# Side-chain changes in a minibinder against an ASCH domain-containing protein

The target is an ASCH domain-containing protein from Bacteroidales.

Target sequence: MKELKLEIKQKPFDDILSGKKDFERREITPKNVVDYVSFVVDGKEYEKEEDIPEGDSEVMVKAKSYDRLKLVTGEYKGKRPYLIIEVKDARVEFLYDENGDFIIGKKGGKEYALAYIIFELGNIVETFKGEK

Starting binder sequence: GREEVERDVAKQVEYWLTGRDKVRKVLIRFFERLLRKFKGKTLEEQLEEWKERLKRFFGFDEEIARKFVERFRDPFTAEELREFVEKLLEKVKQ

Predicted structure:
């Protein structure tokens, strides 16, 4: 059982809770890539580059496998509201132009290829309304 | 021309590295494997090989992977493309 905790604003939280929204999309940045991306070799997932077995087998870069998201919202005080929801699937999508060049983001003077992880959501398994 | 394509692609590889060692070894393995697959191949076969590796490694769809490698068709010979990939490999190792 792997669960990823994310903070989310109230409106998208409410949309997921009500069933109006069945996905969660997050920008992948140099700081958070470790939380979203894994390496797959011969059908086996490795969380870190150094864990990959030596050899000539092809390495694929994939969305890290999580079973659930815990989405937390509300003010940073007391016990914050949350929901826990199943992840049906996840994928990494790079943004690119019509020529196949990556669309570039810039943060803190560093340029990087823009990418997103998309979580396809399933059933809500737990909710908590919070305590002030 | 060739010089422009080389600059553009080298820049894309730099963006893949994005100030991190977390994928450096993976990219080295990617390019080493690509060079092994180039051996004895025509330019067309090399482009097809690179396209398939992009799809598998980065999850590119067919059309985007094809557009990426198509930029090499006119300005490169098979030997020049192999030499360029060797330069990319050396860049990633640094």

All structures and binding effects described here are computed predictions, not measurements.

## Helix 2 and its neighbors

Trial 1 changes binder Arg36 to Leu in helix 2 and Asp61 to Ile in a loop. The variant is predicted to bind worse than the starting design, our reference until something outranks it. Arg36 forms a salt bridge with target Asp56, which leucine cannot do. The model cannot place the variant reliably, so that explanation is only an inference.

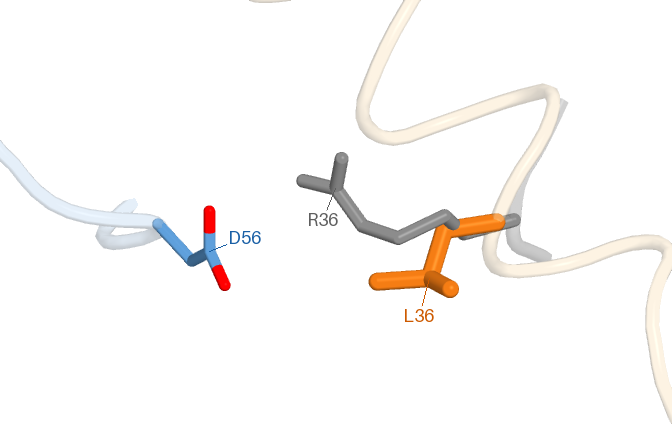
Arg36 to Leu near target Asp56, overlaid on the reference pose, with the old side chain gray, the new one orange and the target blue. These views use one predicted model apiece and draw its polar contacts as dashes; the text follows the consensus of the predictions, so the two can differ.

Trial 2 combines Trp16 to Val, Arg29 to His, Phe57 to Ile and Phe58 to Ser, and is expected to hurt binding. In the reference, Arg29 reaches from helix 2 to hydrogen-bond with the backbone of target Pro53, Gly55 and Ser57. The three aromatic residues rest against target Phe102, Val61 and Phe94, respectively. Smaller replacements may fall short of these partners, although the variant's position is uncertain.

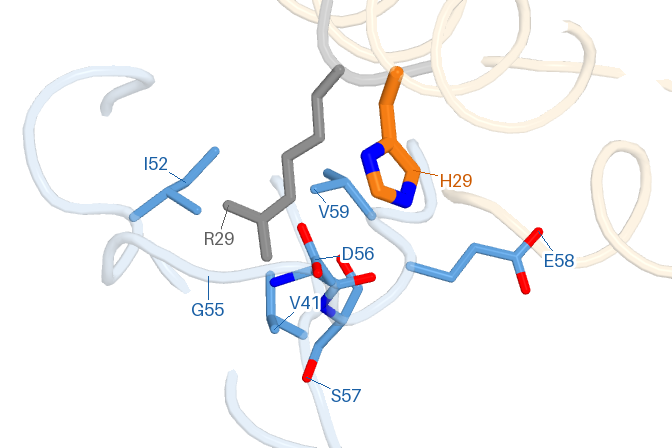
Arg29 to His, overlaid on the reference pose near target Gly55, Ser57 and Val59.

Trial 3 changes Gln12 to Trp, Arg20 to Phe, Val26 to Arg and Arg33 to His. The calculation disfavors the set and finds no dependable binding position. Val26 normally sits against target Phe39, Glu49 and Val59, a partly nonpolar site that may suit a long, charged residue poorly. Hydrogen bonds from Gln12 and Arg33 to the target backbone are also at risk.

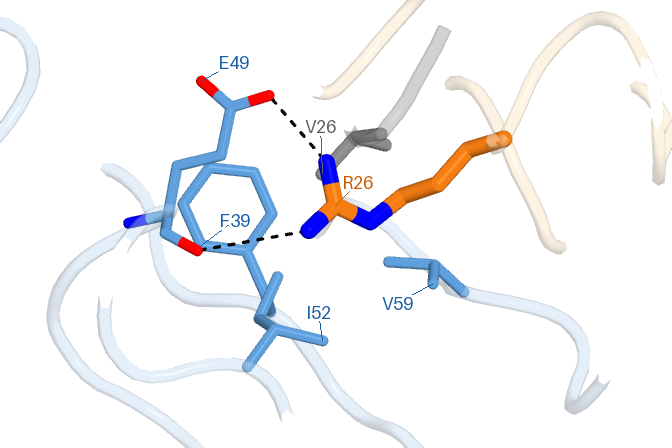
Val26 to Arg among target Phe39, Glu49, Ile52 and Val59.

## The loops and the start of helix 2

Trial 4 makes two loop changes, Lys22 to Gly and Asp61 to Pro, and is predicted to bind far better. Pro61 lies against target Tyr96, whereas aspartate has no steady partner. Position 22 only grazes the target either way, but nearby Arg20 gains contact with target Phe39 and hydrogen bonds to the backbone of target Val37 and Glu47. Glycine may let its loop turn more easily while proline stiffens the other. Their contributions cannot be separated, and both enter the new reference.

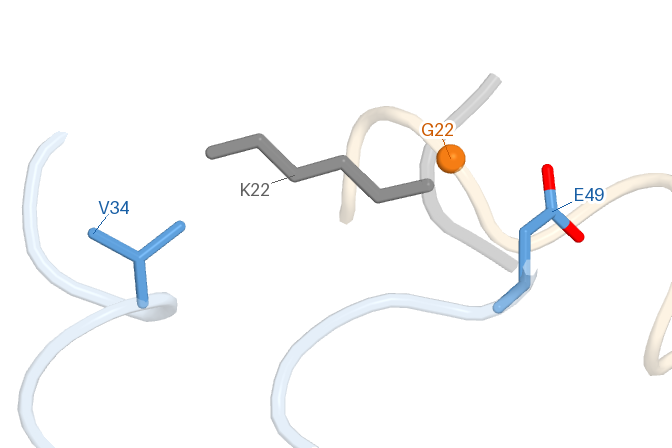
Lys22 to Gly near target Val34 and Glu49.

Trial 5, with Lys25 to His and Val26 to Arg, is far less likely to bind, by the model. Both original residues hydrogen-bond through their backbones to target Glu49, a natural partner for the free amide groups at the start of a helix. No trustworthy complex emerges, as in trial 3. The shared Arg26 is a suspect, though neither trial tests it alone.

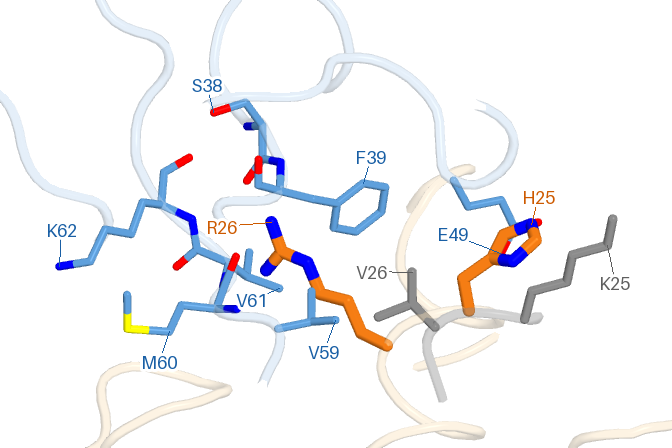
Val26 to Arg and Lys25 to His, overlaid on the reference pose near target Phe39, Glu49 and Val59.

Trial 6 changes Asp8 to Arg, Arg20 to Met, Asp21 to Pro and Phe57 to Thr. It is favored by the calculation, and all four changes join the reference. Met20 gives up arginine's hydrogen bonds and settles against target Ile28, Val33 and Phe94, a nonpolar patch suited to its flexible, hydrophobic chain. In helix 3, Thr57 trades aromatic packing for a hydrogen bond to the backbone of target Val59, keeping the backbone bond to target Val61. Arg8 and Pro21 make little contact here, while binder Tyr15 gains a backbone bond to target Ala113 and loses a hydrogen bond to target Glu111.

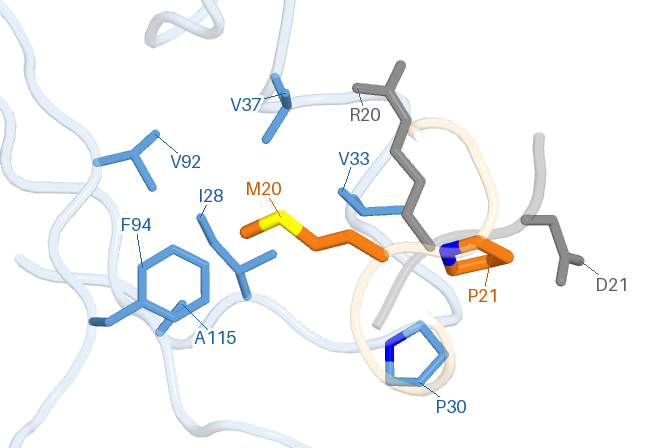
Arg20 to Met and Asp21 to Pro near target Ile28, Pro30, Val33 and Phe94.

Trial 7 combines Thr18 to Ser, Arg24 to Lys, Val26 to Ile and Arg36 to Phe, and is predicted to bind far worse. The first three positions still engage the target, with Ile26 even reaching target Ile52. Phe36, however, has no stable partner, and the salt bridges from both Arg36 and Arg33 to target Asp56 disappear. Lost charge pairing is a plausible cause, though crowding by Ile26 could contribute.

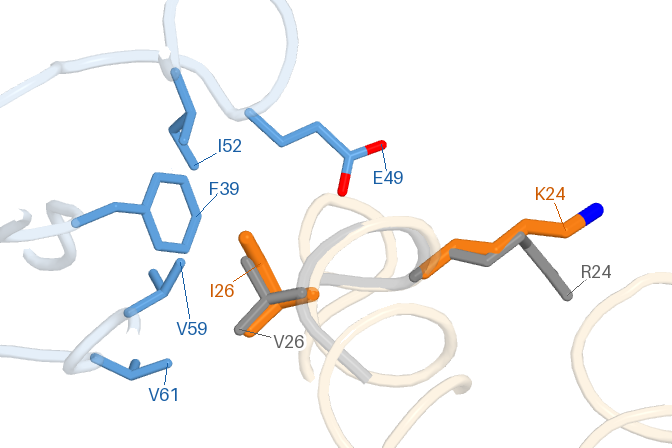
Val26 to Ile and Arg24 to Lys near target Phe39, Glu49, Ile52 and Val59.

Trial 8 changes Thr18 to Ser, Met20 to Ala, Arg36 to Ala and Phe58 to Tyr, and the calculation strongly disfavors it. The same salt bridges to target Asp56 vanish. In addition, Ala20 only brushes target Val33, and Ser18 loses contact with target Lys110. Electrostatic and hydrophobic losses may be adding up.

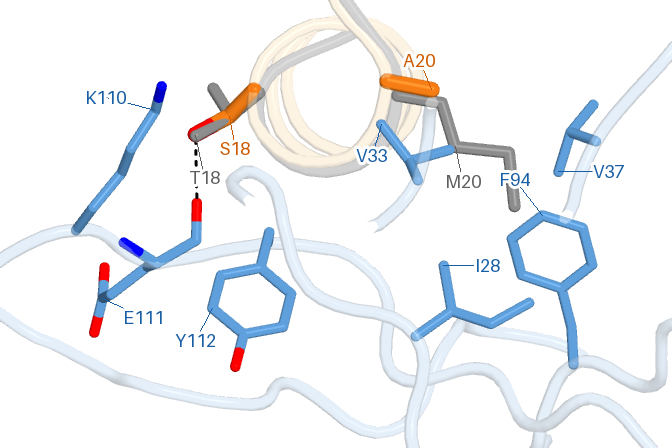
Thr18 to Ser and Met20 to Ala near target Ile28, Val33, Phe94, Lys110 and Tyr112.

Trial 9 pairs Met20 to Ser with Phe58 to Tyr and is expected to hurt binding. Tyr58 meets target Val61 as phenylalanine does, but small, polar Ser20 largely vacates the nonpolar patch. Binder Phe60 also loses touch with target Phe94. The setback is smaller than in trial 8, consistent with some value in retaining Thr18 or Arg36.

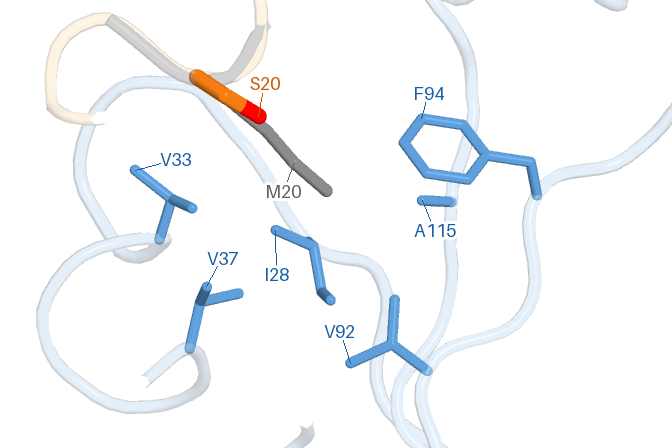
Met20 to Ser beside target Ile28, Val33 and Phe94.

## Helix 1 and the surrounding contacts

Trial 10 changes Tyr15 to His, Arg56 to Met and Phe60 to Met, making the design less likely to bind, by the model. In helix 1, His15 keeps tyrosine's partners, so the visible losses lie elsewhere. Met56 in helix 3 scarcely reaches target Glu58, and Met60 in the following loop leaves target Phe94 and Phe102 for Tyr96. A ring at position 60 may fit that aromatic surface better.

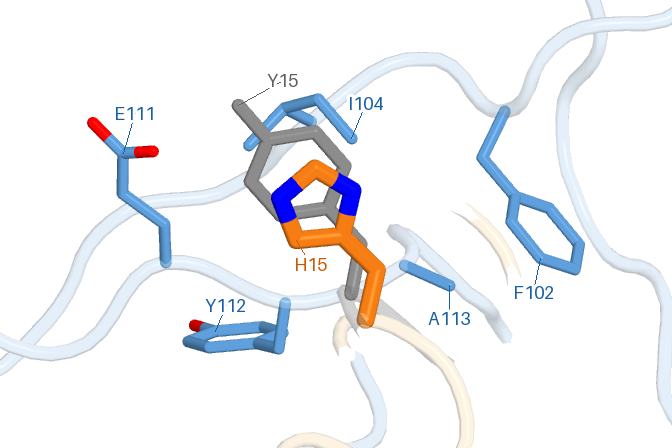
Tyr15 to His near target Ile104, Glu111, Tyr112 and Ala113.

Trial 11 introduces Arg24 to Phe and Lys67 to His, and is predicted to bind far worse. In the reference, the backbone of Arg24 bonds to target Glu49, while Lys67 in helix 4 bonds to the backbone of target Glu98. Removing positive charge near these acidic residues may be costly, but the variant's placement is too uncertain to tell.

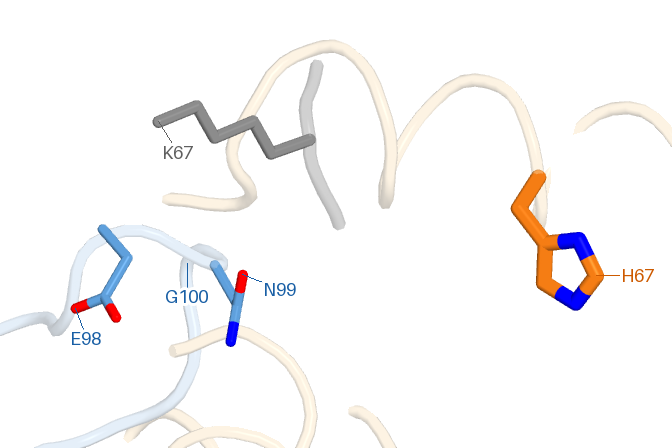
Lys67 to His, overlaid on the reference pose near target Glu98, Asn99 and Gly100.

Trial 12, with Tyr15 to Ser and Arg53 to Val, is disfavored by the calculation. Ser15 preserves the backbone bond to target Ala113 and contact with target Tyr112, but no longer reaches target Ile104 or Glu111. In helix 3, Val53 cannot replace arginine's salt bridge to target Glu58. Either loss could account for the result.

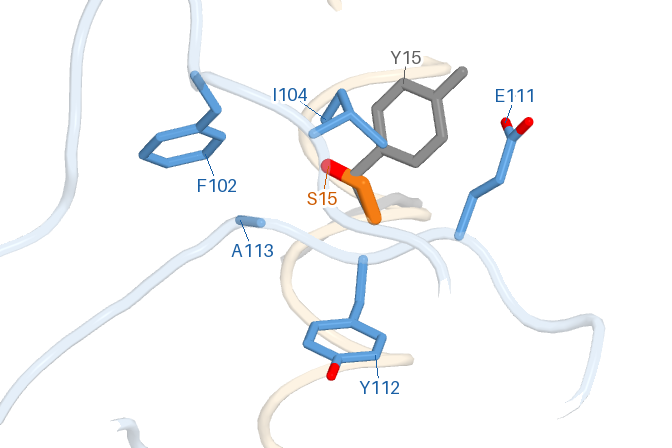
Tyr15 to Ser beside target Ile104, Glu111, Tyr112 and Ala113.

Trial 13 changes Tyr15 to Asn, Gly19 to Lys, Arg53 to His and Pro61 to Ile, which together are expected to hurt binding. Asn15 keeps only target Ile104, while Lys19 takes over the backbone bond to target Ala113 and forms a salt bridge with target Glu111. Meanwhile, positions 53 and 61 let go of target Glu58 and Tyr96. The lysine's new contacts apparently do not offset the losses.

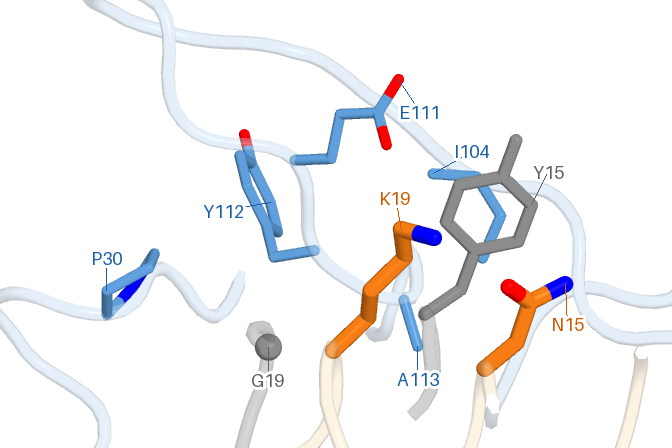
Gly19 to Lys and Tyr15 to Asn near target Ile104, Glu111, Tyr112 and Ala113.

Trial 14 pairs Tyr15 to Met with Thr18 to Lys. Predicted binding is about the same, so the reference stays. Met15 covers target Ile104, Glu111 and Tyr112 and retains the backbone bond, suggesting that this position needs reach more than an aromatic ring. Lys18 only skims the surface, so threonine's contacts with target Lys110 and Tyr112 seem dispensable in this pairing.

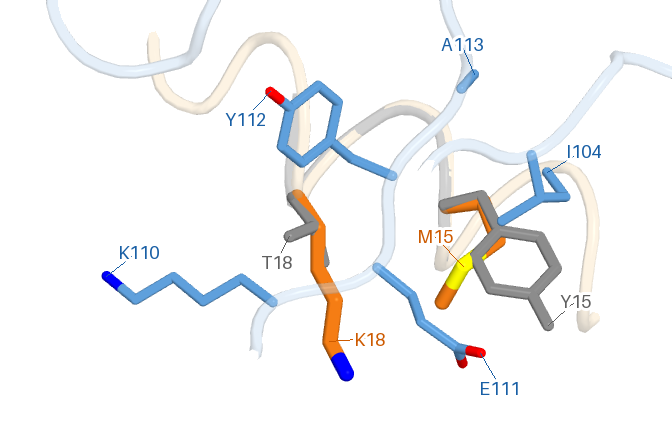
Tyr15 to Met and Thr18 to Lys near target Ile104, Lys110, Glu111 and Tyr112.

Trial 15 changes Trp16 to Phe, Arg24 to Lys and Lys25 to Arg. It is predicted to bind better and becomes the reference. Phe16 meets target Phe94 and Phe102 just as tryptophan does, and positions 24 and 25 keep their backbone bonds to target Glu49. These unchanged contacts do not explain the gain.

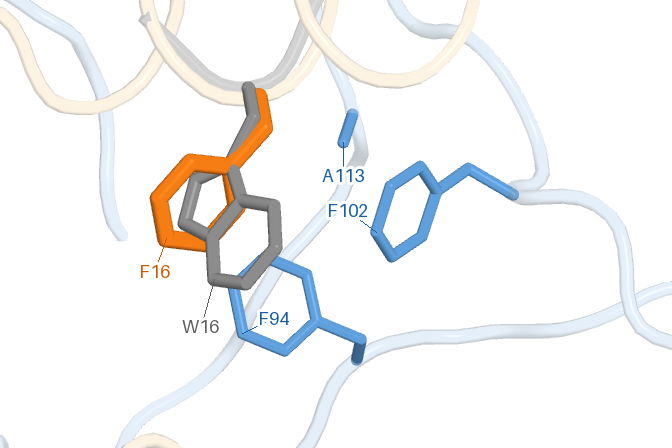
Trp16 to Phe near target Phe94, Phe102 and Ala113.

Trial 16, with Arg8 to Gln in helix 1 and Val23 to Ile in the following loop, leaves predicted binding essentially unchanged, and neither change is kept. In the current reference Arg8 has a salt bridge to target Asp101, which glutamine loses. Ile23 rests on target Phe39 as valine does. The bridge may contribute little, or the larger isoleucine may compensate.

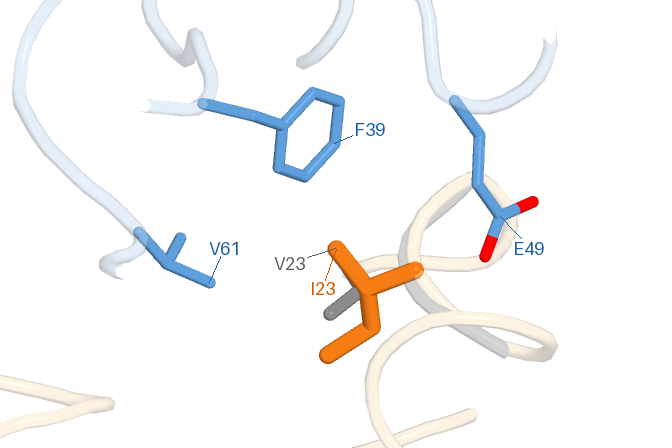
Val23 to Ile near target Phe39, Glu49 and Val61.

## The interface as a whole

The best design is that of trial 15, which is predicted to bind far better than the start and carries the changes from trials 4, 6 and 15.

Final binder sequence: GREEVERRVAKQVEYFLTGMPGVKRVLIRFFERLLRKFKGKTLEEQLEEWKERLKRTFGFPEEIARKFVERFRDPFTAEELREFVEKLLEKVKQ

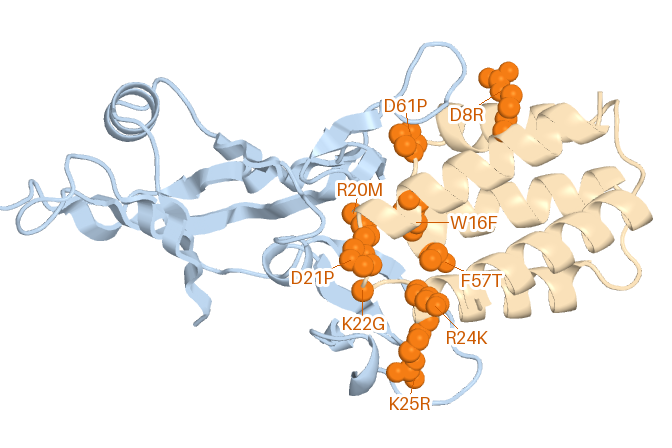
The whole final complex, with the target pale blue, the binder pale orange and side chains that differ from the start shown as orange spheres.

The predictions favor a binder that covers the target's nonpolar patches. Binder Phe16 and Phe60 supply rings for target Phe94 and Phe102, and Met20 extends a hydrophobic chain toward target Ile28 and Val33. Compact, branched residues at 23 and 26 cover target Phe39, while a sizable residue at 15, such as tyrosine or methionine, reaches target Ile104. The favored loops contain Pro21, Gly22 and Pro61.

Around these patches, the predictions favor positive charge and hydrogen bonds involving the backbone. Binder Arg33 and Arg36 pair with target Asp56, and binder Arg53 and Arg56 with target Glu58. Arg29 and Thr57 bond to the target's main chain, and the start of helix 2 offers its own backbone to target Glu49.

Because every trial combines changes, the case for any single position remains an inference. Still, the calculations argue against placing arginine at 26, shrinking Met20, putting a small polar residue at 15, or giving up the arginines at 36 and 53.